A binder for this site has to cover oily aromatic and methionine side chains while accommodating the acidic loops beside them, whose charges are costly to strip of water. The target is the Activator of Hsp90 ATPase homologue 1/2-like C-terminal domain-containing protein, and the binder is a 68-residue miniprotein with three helices. Nothing here has been measured: all structures and effects on binding are computed.

Target sequence: MNITVETTVAAPVGKVWRAYTTPEDIKQWNAASDDWHTTAATVDLREGGAFSSRMEAKDGSMGFDFAGTYTKVVENKRIEYAFGDRTAKVEFLEAPQGVTVRVSFVAETEYPVEQQQQGWQAILNNFKRHVESH

Starting binder: SIAERLRRLLEEAKAAFRRGDVREARRLAGEFFDALEASGVDVDGDPEVKRLERRMFDLAIDLFFMHD

Modelled complex:
């Protein structure tokens, strides 16, 4: 089962794409809440390339690497990647007033779908805020 | 054994997560990763440990995508 979240970013597609794929930008927007921060990121943006983001709880209780592999990269249009047993697809849909970023991912089966959707939407909302304020 | 310890930590973290105790789940997940690292075990050479690590990775993703 796939979950889809989306937001529309008031910026040109090139800016939106770069902010989504550049480690220094990822470190700033990639958290669902103030409890977490991303302290490092690496991106090899090509089919078969690896990515990794170091996710750390600000209270120091845990950290882990969110890592995976890109399975498709179409500049300014589409990214697909694998992480763990799951996959995600990111679409960049141009419109006159901005770019709709649509993320579809495979739902985890032991955790409520609605909570997964809320978390991924929160990150995407942070992404929108980041791009529109920089 | 390291596998038994990791299994217990995973089960406890999942139980905490299901009851809504996100902070305890996070602490147990941290203990899991710390124990795994300290053990020095070759994860690719131990199918049970590899399975447990994969399951904890899934939980860690869920913990990251939500907040208390």
């Amino acid at each position: 089962m796939n979950i889809t979240v989306e937001t529309t970013v008031a910026a040109p597609v090139g800016k939106v794409w770069r902010a989504y794929t550049t480690p220094e930008d990822i470190k700033q927007w990639n958290a669902a809440s103030d409890d977490w921060h991303t302290t490092a990121a690496t991106v090899d943006l090509r089919e078969g390339g690896a990515f990794s983001s170091r996710m750390e709880a600000k209270d120091g209780s845990m950290g882990f690497d969110f890592a995976g592999t890109y399975t498709k990269v179409v500049e300014n249009k589409r990214i697909e990647y694998a992480f763990g047993d799951r996959t995600a697809k990111v679409e960049f849909l141009e419109a006159p007033q901005g770019v709709t970023v649509r993320v579809s991912f495979v739902a985890e089966t032991e955790y409520p779908v609605e909570q997964q959707q809320q978390g991924w939407q929160a990150i995407l909302n942070n992404f929108k805020r980041h791009v529109e304020s920089h | 054994s390291i596998a038994e310890r990791l299994r217990r930590l995973l089960e406890e973290a999942k139980a905490a997560f299901r009851r809504g105790d996100v902070r305890e789940a996070r602490r147990l997940a941290g203990e899991f990763f710390d124990a795994l690292e300290a053990s020095g075990v070759d994860v690719d050479g131990d199918p049970e440990v590899k399975r447990l690590e994969r399951r904890m990775f899934d939980l860690a993703i869920d913990l990251f995508f939500m907040h208390d």

Each step mutates the working design, meaning the best binder so far, and is judged against it. All mutations are in the binder. Both chains have a phenylalanine at position 64, so it pays to watch which is meant.

Binder Ala60 rests on target Phe64, while the binder's own Phe64, also on helix 3, sits among target Asn30, Ala31, Trp36, Met55, Phe64 and Ile123. Should I prioritize Ala60Trp/Phe64Glu when choosing which binders to make?

Prediction: No, deprioritize it; modelled binding falls sharply. No reliable bound structure emerges. Tryptophan may crowd the interface, and glutamate may bring a charge into oily surroundings, but their effects cannot be separated.

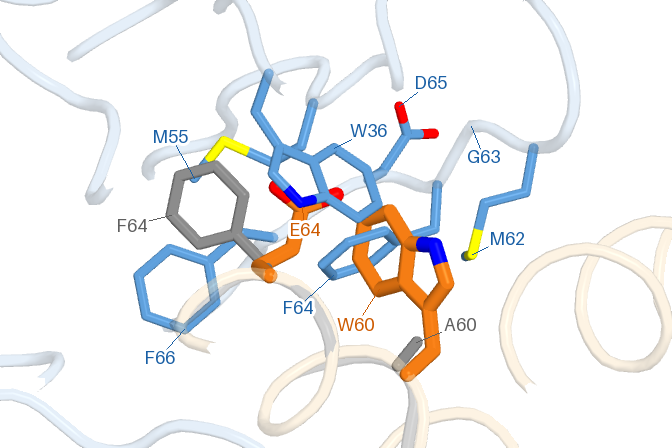
Ala60Trp/Phe64Glu laid onto the earlier pose, with old side chains in gray, new ones in orange, and target residues, including Trp36, Met55 and Phe64, in blue. In every panel, a dashed line is a polar contact in that particular model; the description keeps to bonds found in a majority of the models.

On binder helix 1, Phe17 lies against target Tyr111; on helix 3, Leu63 grazes target Trp36 and Met62. Does Phe17Trp/Leu63Ile favour binding or disfavour it?

Prediction: Neither, it seems. Both replacements keep the same partners, probably because each preserves the chemical character of the original. The starting binder remains the working design.

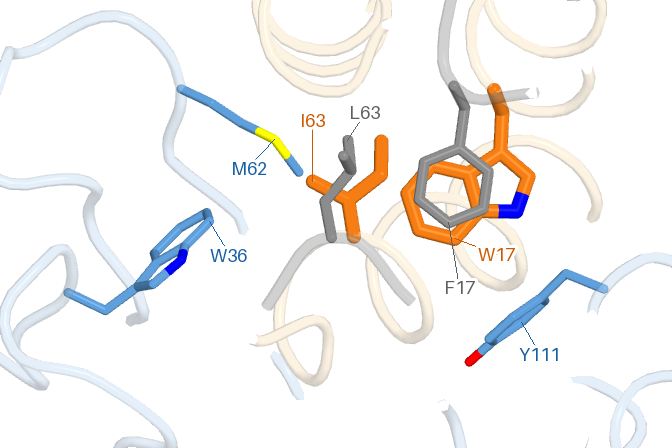
Phe17Trp/Leu63Ile beside target Trp36, Met62 and Tyr111.

The ring of binder Phe64 reaches target Asn30 and Ala31 as well as the larger nonpolar side chains. Can Phe64Tyr be regarded as beneficial for engagement of the target?

Prediction: No, it is expected to be inconsequential. Tyrosine retains most of the packing and hydrogen-bonds to target Asn30 and the backbones of Asn30 and Ala31. Those bonds may only repay the cost of removing its hydroxyl from water.

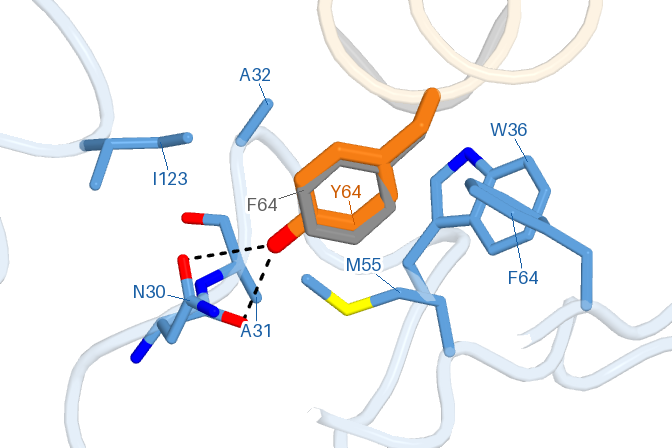
Phe64Tyr among target Asn30, Ala31, Trp36 and Met55.

Binder Ala60 and Phe64 both touch the target's Phe64. Should I prioritize Ala60Met/Phe64Gln?

Prediction: No; computed binding falls, and the binder cannot be placed with confidence. Methionine may need more room than alanine, and glutamine offers less nonpolar surface than phenylalanine, though neither can be singled out.

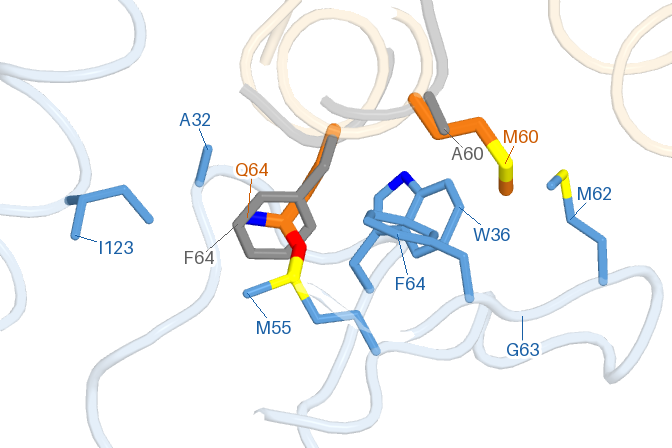
Ala60Met/Phe64Gln near target Trp36, Met55, Met62 and Phe64.

Ile61, on binder helix 3, nestles against target Phe66 and Phe83. Does Ile61Phe favour binding or disfavour it?

Prediction: Neither, by the look of the model. The ring additionally reaches target Phe64, Arg86 and Trp120. Elsewhere, the backbone of binder Phe64 gains a hydrogen bond to target Trp36, while binder Phe57 leaves target Gly84. The gains and losses may offset each other, and isoleucine stays.

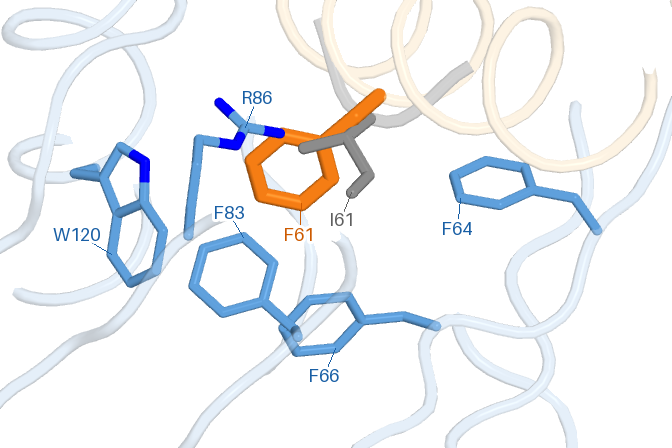
Ile61Phe with target Phe64, Phe66, Phe83, Arg86 and Trp120.

Binder Ala60 presents just a methyl group to target Phe64. Can Ala60Arg be regarded as beneficial?

Prediction: No, it is predicted to be highly detrimental, leaving no dependable pose. A long, charged side chain probably cannot fit so close to the target's ring. Limited room here could also account for the variants carrying tryptophan and methionine.

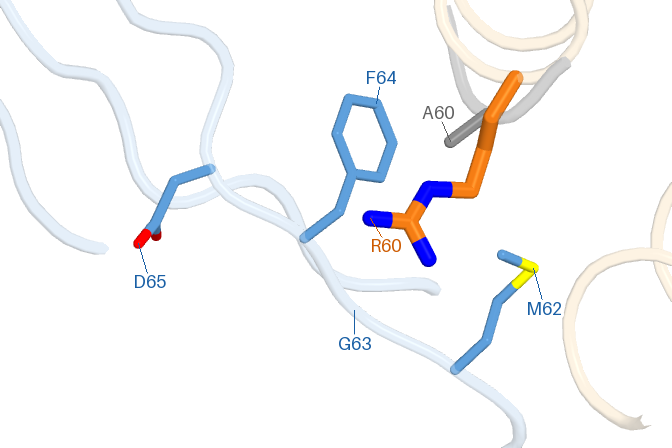
Ala60Arg facing target Met62, Gly63, Phe64 and Asp65.

Arg18 on binder helix 1 has no consistent partner in this design, and His67 in the binder's tail only brushes target Ala32. Should I prioritize Arg18Lys/His67Asn?

Prediction: No particular reason; predicted binding is essentially unchanged. Lysine also finds no lasting contact, and asparagine skims target Ala32, Ser33 and Ala122. Both positions appear peripheral.

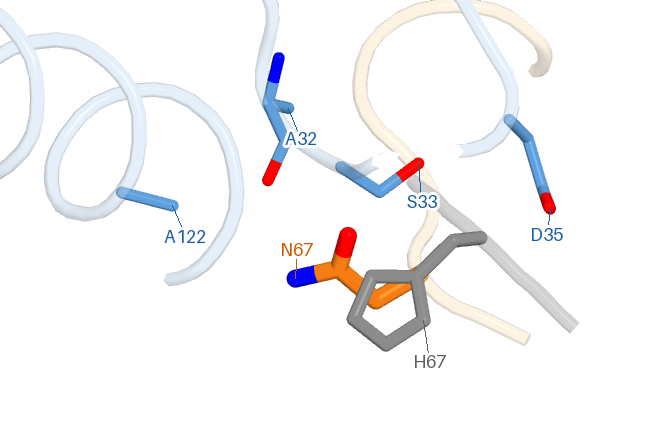
His67Asn near target Ala32, Ser33, Asp35 and Ala122.

From binder helix 2, Arg26 forms a salt bridge with target Asp35 and lies along Trp36, Ser61 and Met62. Binder His67 lightly touches target Ala32. Does Arg26Phe/His67Lys favour binding or disfavour it?

Prediction: It is expected to disfavour it, and the bound arrangement becomes uncertain. Phenylalanine cannot form the salt bridge, which is a plausible cause, although the lysine may contribute.

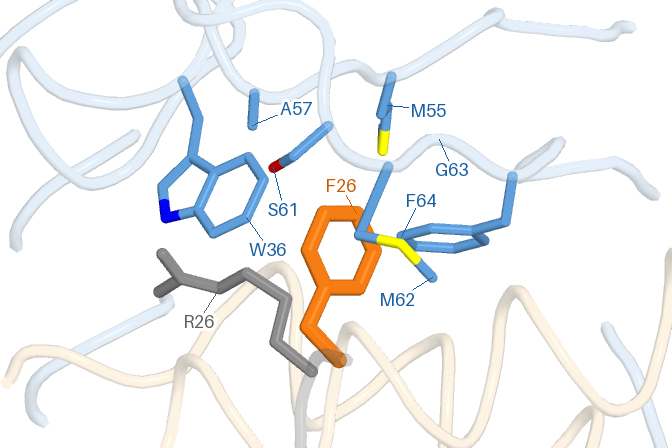
Arg26Phe beside target Trp36, Ser61 and Met62.

Arg54, on binder helix 3, pairs with the opposite charge of target Asp85. Can Arg54Leu be regarded as beneficial for engaging the target?

Prediction: Yes, the computed benefit is large, and Leu54 joins the working design. Leucine gives up the salt bridge and settles against target Gly84. Glycine leaves its backbone accessible, so a nonpolar side chain covering it may be worth more than a flexible ion pair competing with water.

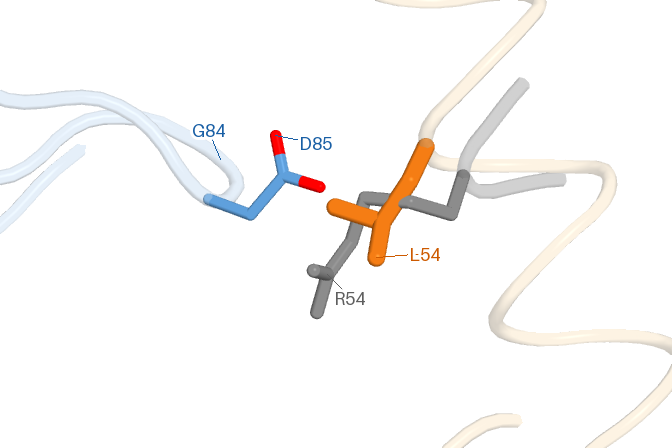
Arg54Leu next to target Gly84 and Asp85.

Asp62, on binder helix 3, touches target Tyr111 and the similarly charged Glu108, while binder Phe64 fills the pocket around target Trp36 and Met55. Should I prioritize Asp62Ile/Phe64Gln?

Prediction: No, deprioritize it; predicted binding drops steeply. Isoleucine meets target Tyr111, Gln115 and Gln116, and glutamine hydrogen-bonds to target Ala32 and Ser33 while losing most of the ring's partners. The binder shifts, and its Arg26 and Arg55 lose salt bridges to target Asp35 and Asp85. That displacement may explain the loss, but cannot be assigned to either mutation.

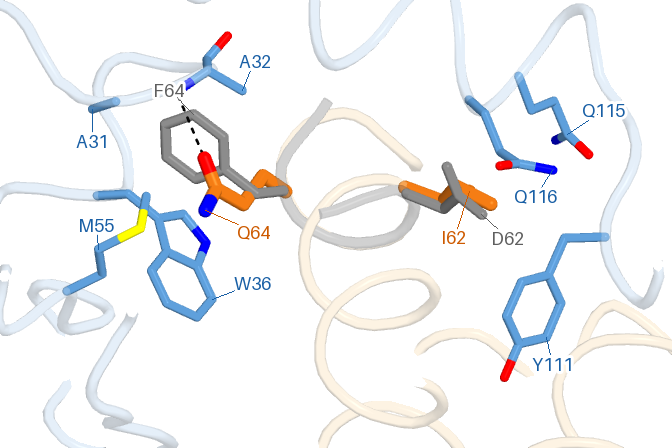
Asp62Ile/Phe64Gln with target Ala32, Trp36, Tyr111 and Gln115, the old binder laid onto the new pose.

Binder Ile61 still contacts the rings of target Phe66 and Phe83. Does Ile61Asp favour binding or disfavour it?

Prediction: It strongly disfavours modelled binding. Aspartate gains a salt bridge with target Arg86 but loses Phe83, and binder Phe57 parts from target Phe66, Phe83 and Gly84. The ion pair probably cannot compensate for placing a charge among aromatic rings and loosening the packing nearby.

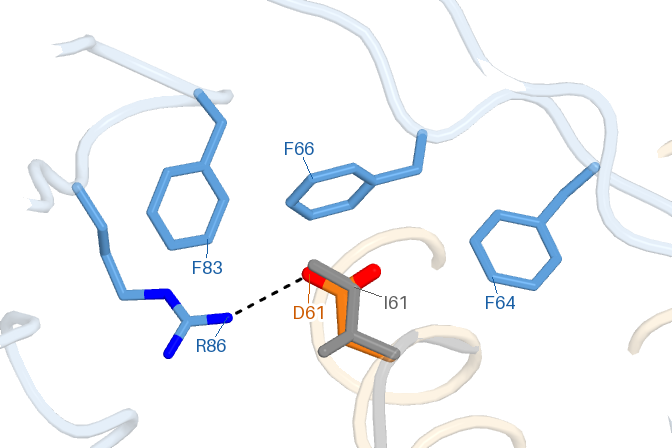
Ile61Asp among target Phe64, Phe66, Phe83 and Arg86.

Binder Arg26 contacts target Asp35 and Met62, and Phe65 on binder helix 3 lies against target Gly119, Trp120 and Ile123. Can Arg26Phe/Phe65Ile be regarded as beneficial?

Prediction: No, it is computed to be very detrimental. The new ring touches target Trp36, Ser61 and Met62 without a salt bridge, and isoleucine trades target Ile123 for Gln116. Both variants carrying Arg26Phe fare poorly, suggesting that the arginine matters, though neither isolates it.

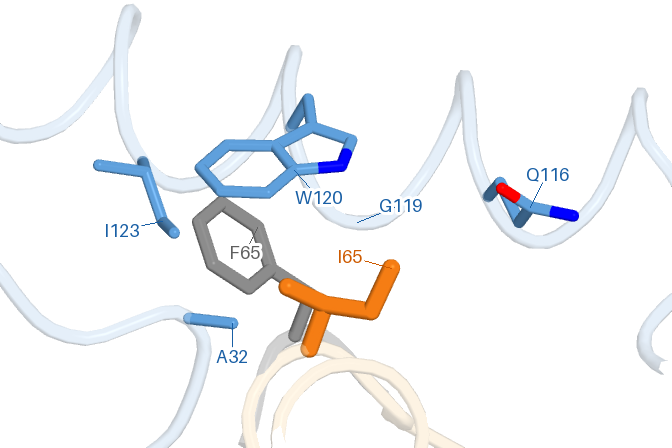
Phe65Ile beside target Gln116, Gly119, Trp120 and Ile123.

Binder Phe65 meets the target helix bearing Gly119, Trp120 and Ile123 with a purely hydrocarbon ring. Should I prioritize Phe65Tyr?

Prediction: No; expected binding falls a long way. Tyrosine hydrogen-bonds to the backbone of target Asn30 and keeps Ile123, but leaves Gly119 and Trp120. Accommodating the hydroxyl seems to draw the ring out of its seat, although binder position 64 tolerates the same addition.

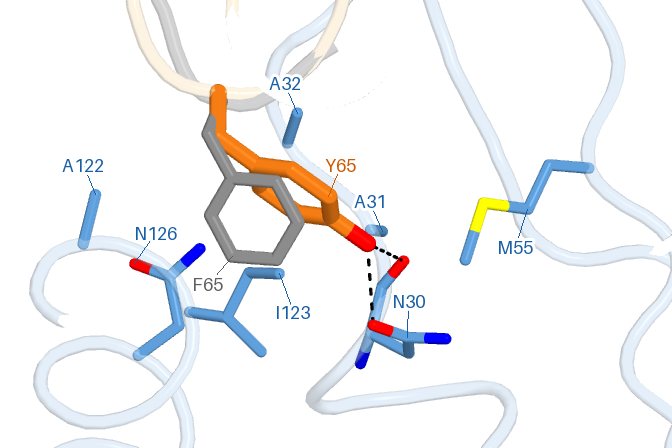
Phe65Tyr near target Asn30, Ala31 and Ile123, the old binder laid onto the new pose.

Phe33 on binder helix 2 covers target Met62 and Phe64, while binder Asp62 sits against target Glu108 and Tyr111. Does Phe33Tyr/Asp62Gln favour binding or disfavour it?

Prediction: It favours binding in the model, and both mutations enter the working design. Tyrosine keeps the same partners. Glutamine retains target Tyr111 and hydrogen-bonds to Gln115, and the binder's tail gains backbone hydrogen bonds to target Ser33 and Asp35. Relief of repulsion from target Glu108 is a reasonable explanation, but the credit belongs to the pair.

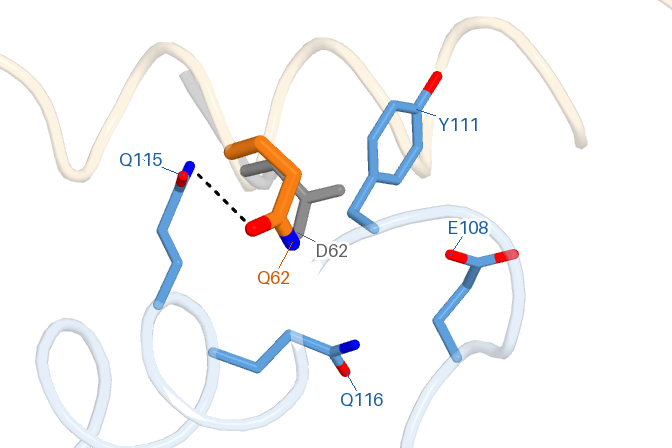
Asp62Gln with target Glu108, Tyr111, Gln115 and Gln116.

Binder His67 now rests on target Ser33 and Asp35, and binder Phe64 remains in its pocket by target Trp36. Can Phe64Gln/His67Pro be regarded as beneficial?

Prediction: No, its computed effect is negligible. Glutamine lies against target Trp36, Met55 and Phe64, and proline only grazes the histidine's partners. An aromatic ring at binder position 64 thus appears dispensable in this setting. The earlier losses with glutamine may reflect the accompanying mutations or the different working designs.

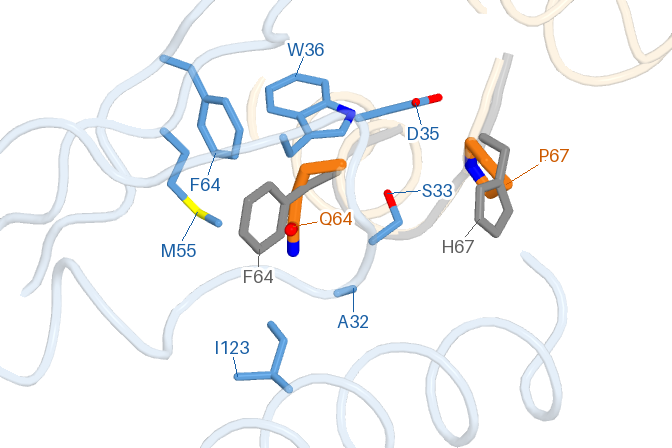
Phe64Gln/His67Pro near target Ser33, Asp35, Trp36 and Met55.

Asp58 on binder helix 3 forms a salt bridge with target Arg86, close to the acidic Asp85 and Glu108. Binder Phe64 spans target residues from Ala31 to Ile123 in its pocket. Should I prioritize Asp58Leu/Phe64Trp?

Prediction: No, deprioritize it; modelled binding falls. Leucine touches target Arg86 and Glu108, while tryptophan loses target Ala31, reaches Phe66 and adds a backbone hydrogen bond to Trp36. Either the missing salt bridge or the bulkier ring could be responsible.

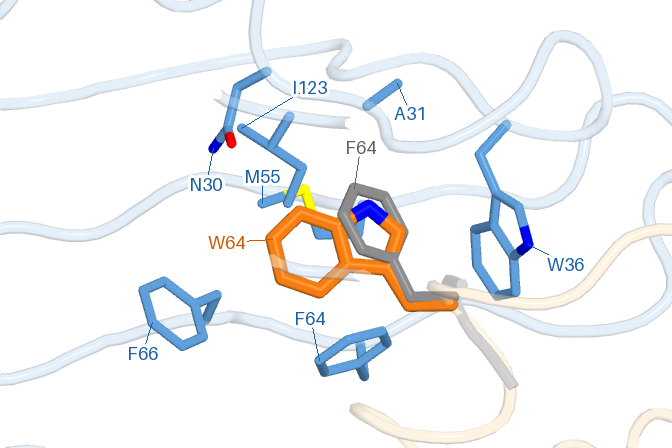
Phe64Trp among target Trp36, Met55, Phe64 and Phe66.

In the binder's tail, Met66 and Asp68 make backbone hydrogen bonds to target Ser33 and Asp35, respectively. Does Met66Leu/Asp68Lys favour binding or disfavour it?

Prediction: Apparently neither. Both bonds persist in the model despite the charge reversal, presumably because the binder's main chain supplies them.

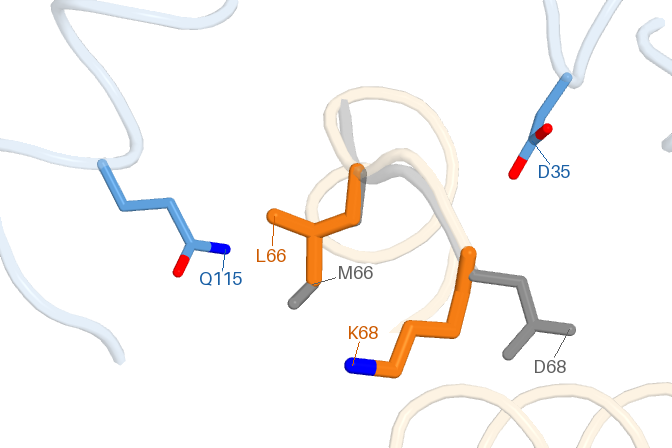
Met66Leu/Asp68Lys with target Asp35 and Gln115.

Gly30 on binder helix 2 just reaches target Ser61 and Met62, and binder Phe65 still covers target Gly119, Trp120 and Ile123. Can Gly30Ala/Phe65Leu be regarded as beneficial?

Prediction: No, it is predicted to make little difference and is not kept. Alanine's contacts remain faint, and leucine holds target Gly119 and Trp120 while releasing Ile123. Isoleucine holds those two as well, so its poorer outcome may stem from its different branching or from the accompanying Arg26Phe.

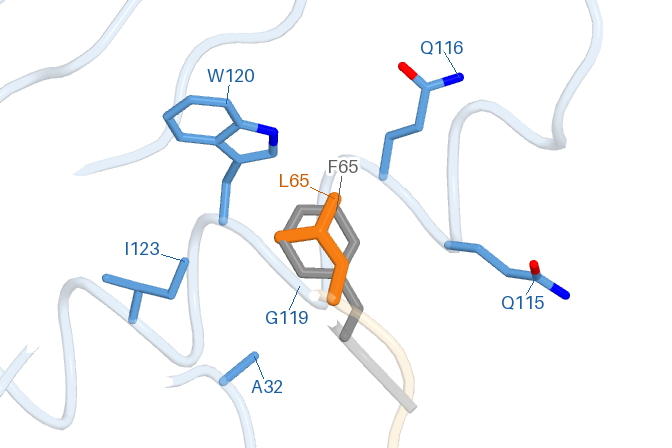
Phe65Leu beside target Gly119, Trp120 and Ile123.

The best design overall carries Phe33Tyr/Arg54Leu/Asp62Gln. It is predicted to bind far better than the starting binder, and its interface is modelled with confidence.

Final binder: SIAERLRRLLEEAKAAFRRGDVREARRLAGEFYDALEASGVDVDGDPEVKRLELRMFDLAIQLFFMHD

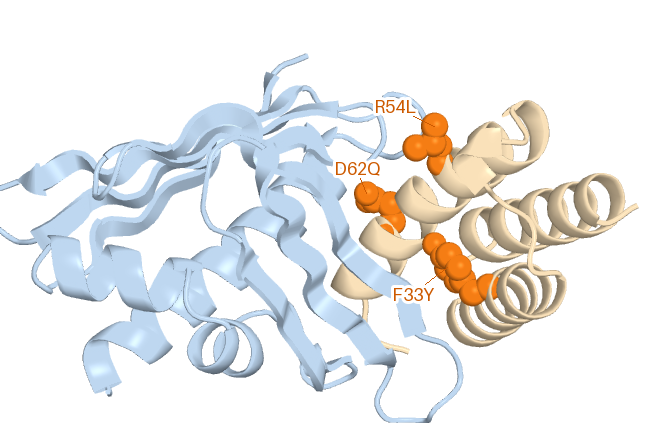
The whole final complex, with the target in pale blue, the binder in pale orange and side chains that differ from the start as orange spheres.

The predictions favour a binder that presents a nonpolar face on helix 3. Its Leu54 covers target Gly84, its Phe57 and Ile61 meet target Phe66 and Phe83, and its Ala60 fits against target Phe64. Binder position 60 seems to need a small residue, whereas 61 accepts isoleucine or phenylalanine. Position 65 suits phenylalanine, or leucine alongside Gly30Ala, against target Gly119 and Trp120. Binder position 64 takes phenylalanine or tyrosine, and glutamine in one setting.

Around that face, the predictions favour polar partners: binder Arg26 for target Asp35, binder Gln62 (introduced with Tyr33) for target Gln115, and possibly binder Asp58 for target Arg86, all inferred from paired mutations. The tail's side chains appear to offer little gain. The clearest things to avoid are a long, charged side chain at binder position 60, a carboxylate at 61 and a ring hydroxyl at 65, since even a new salt bridge or hydrogen bond can accompany a large predicted loss when nonpolar packing is disturbed.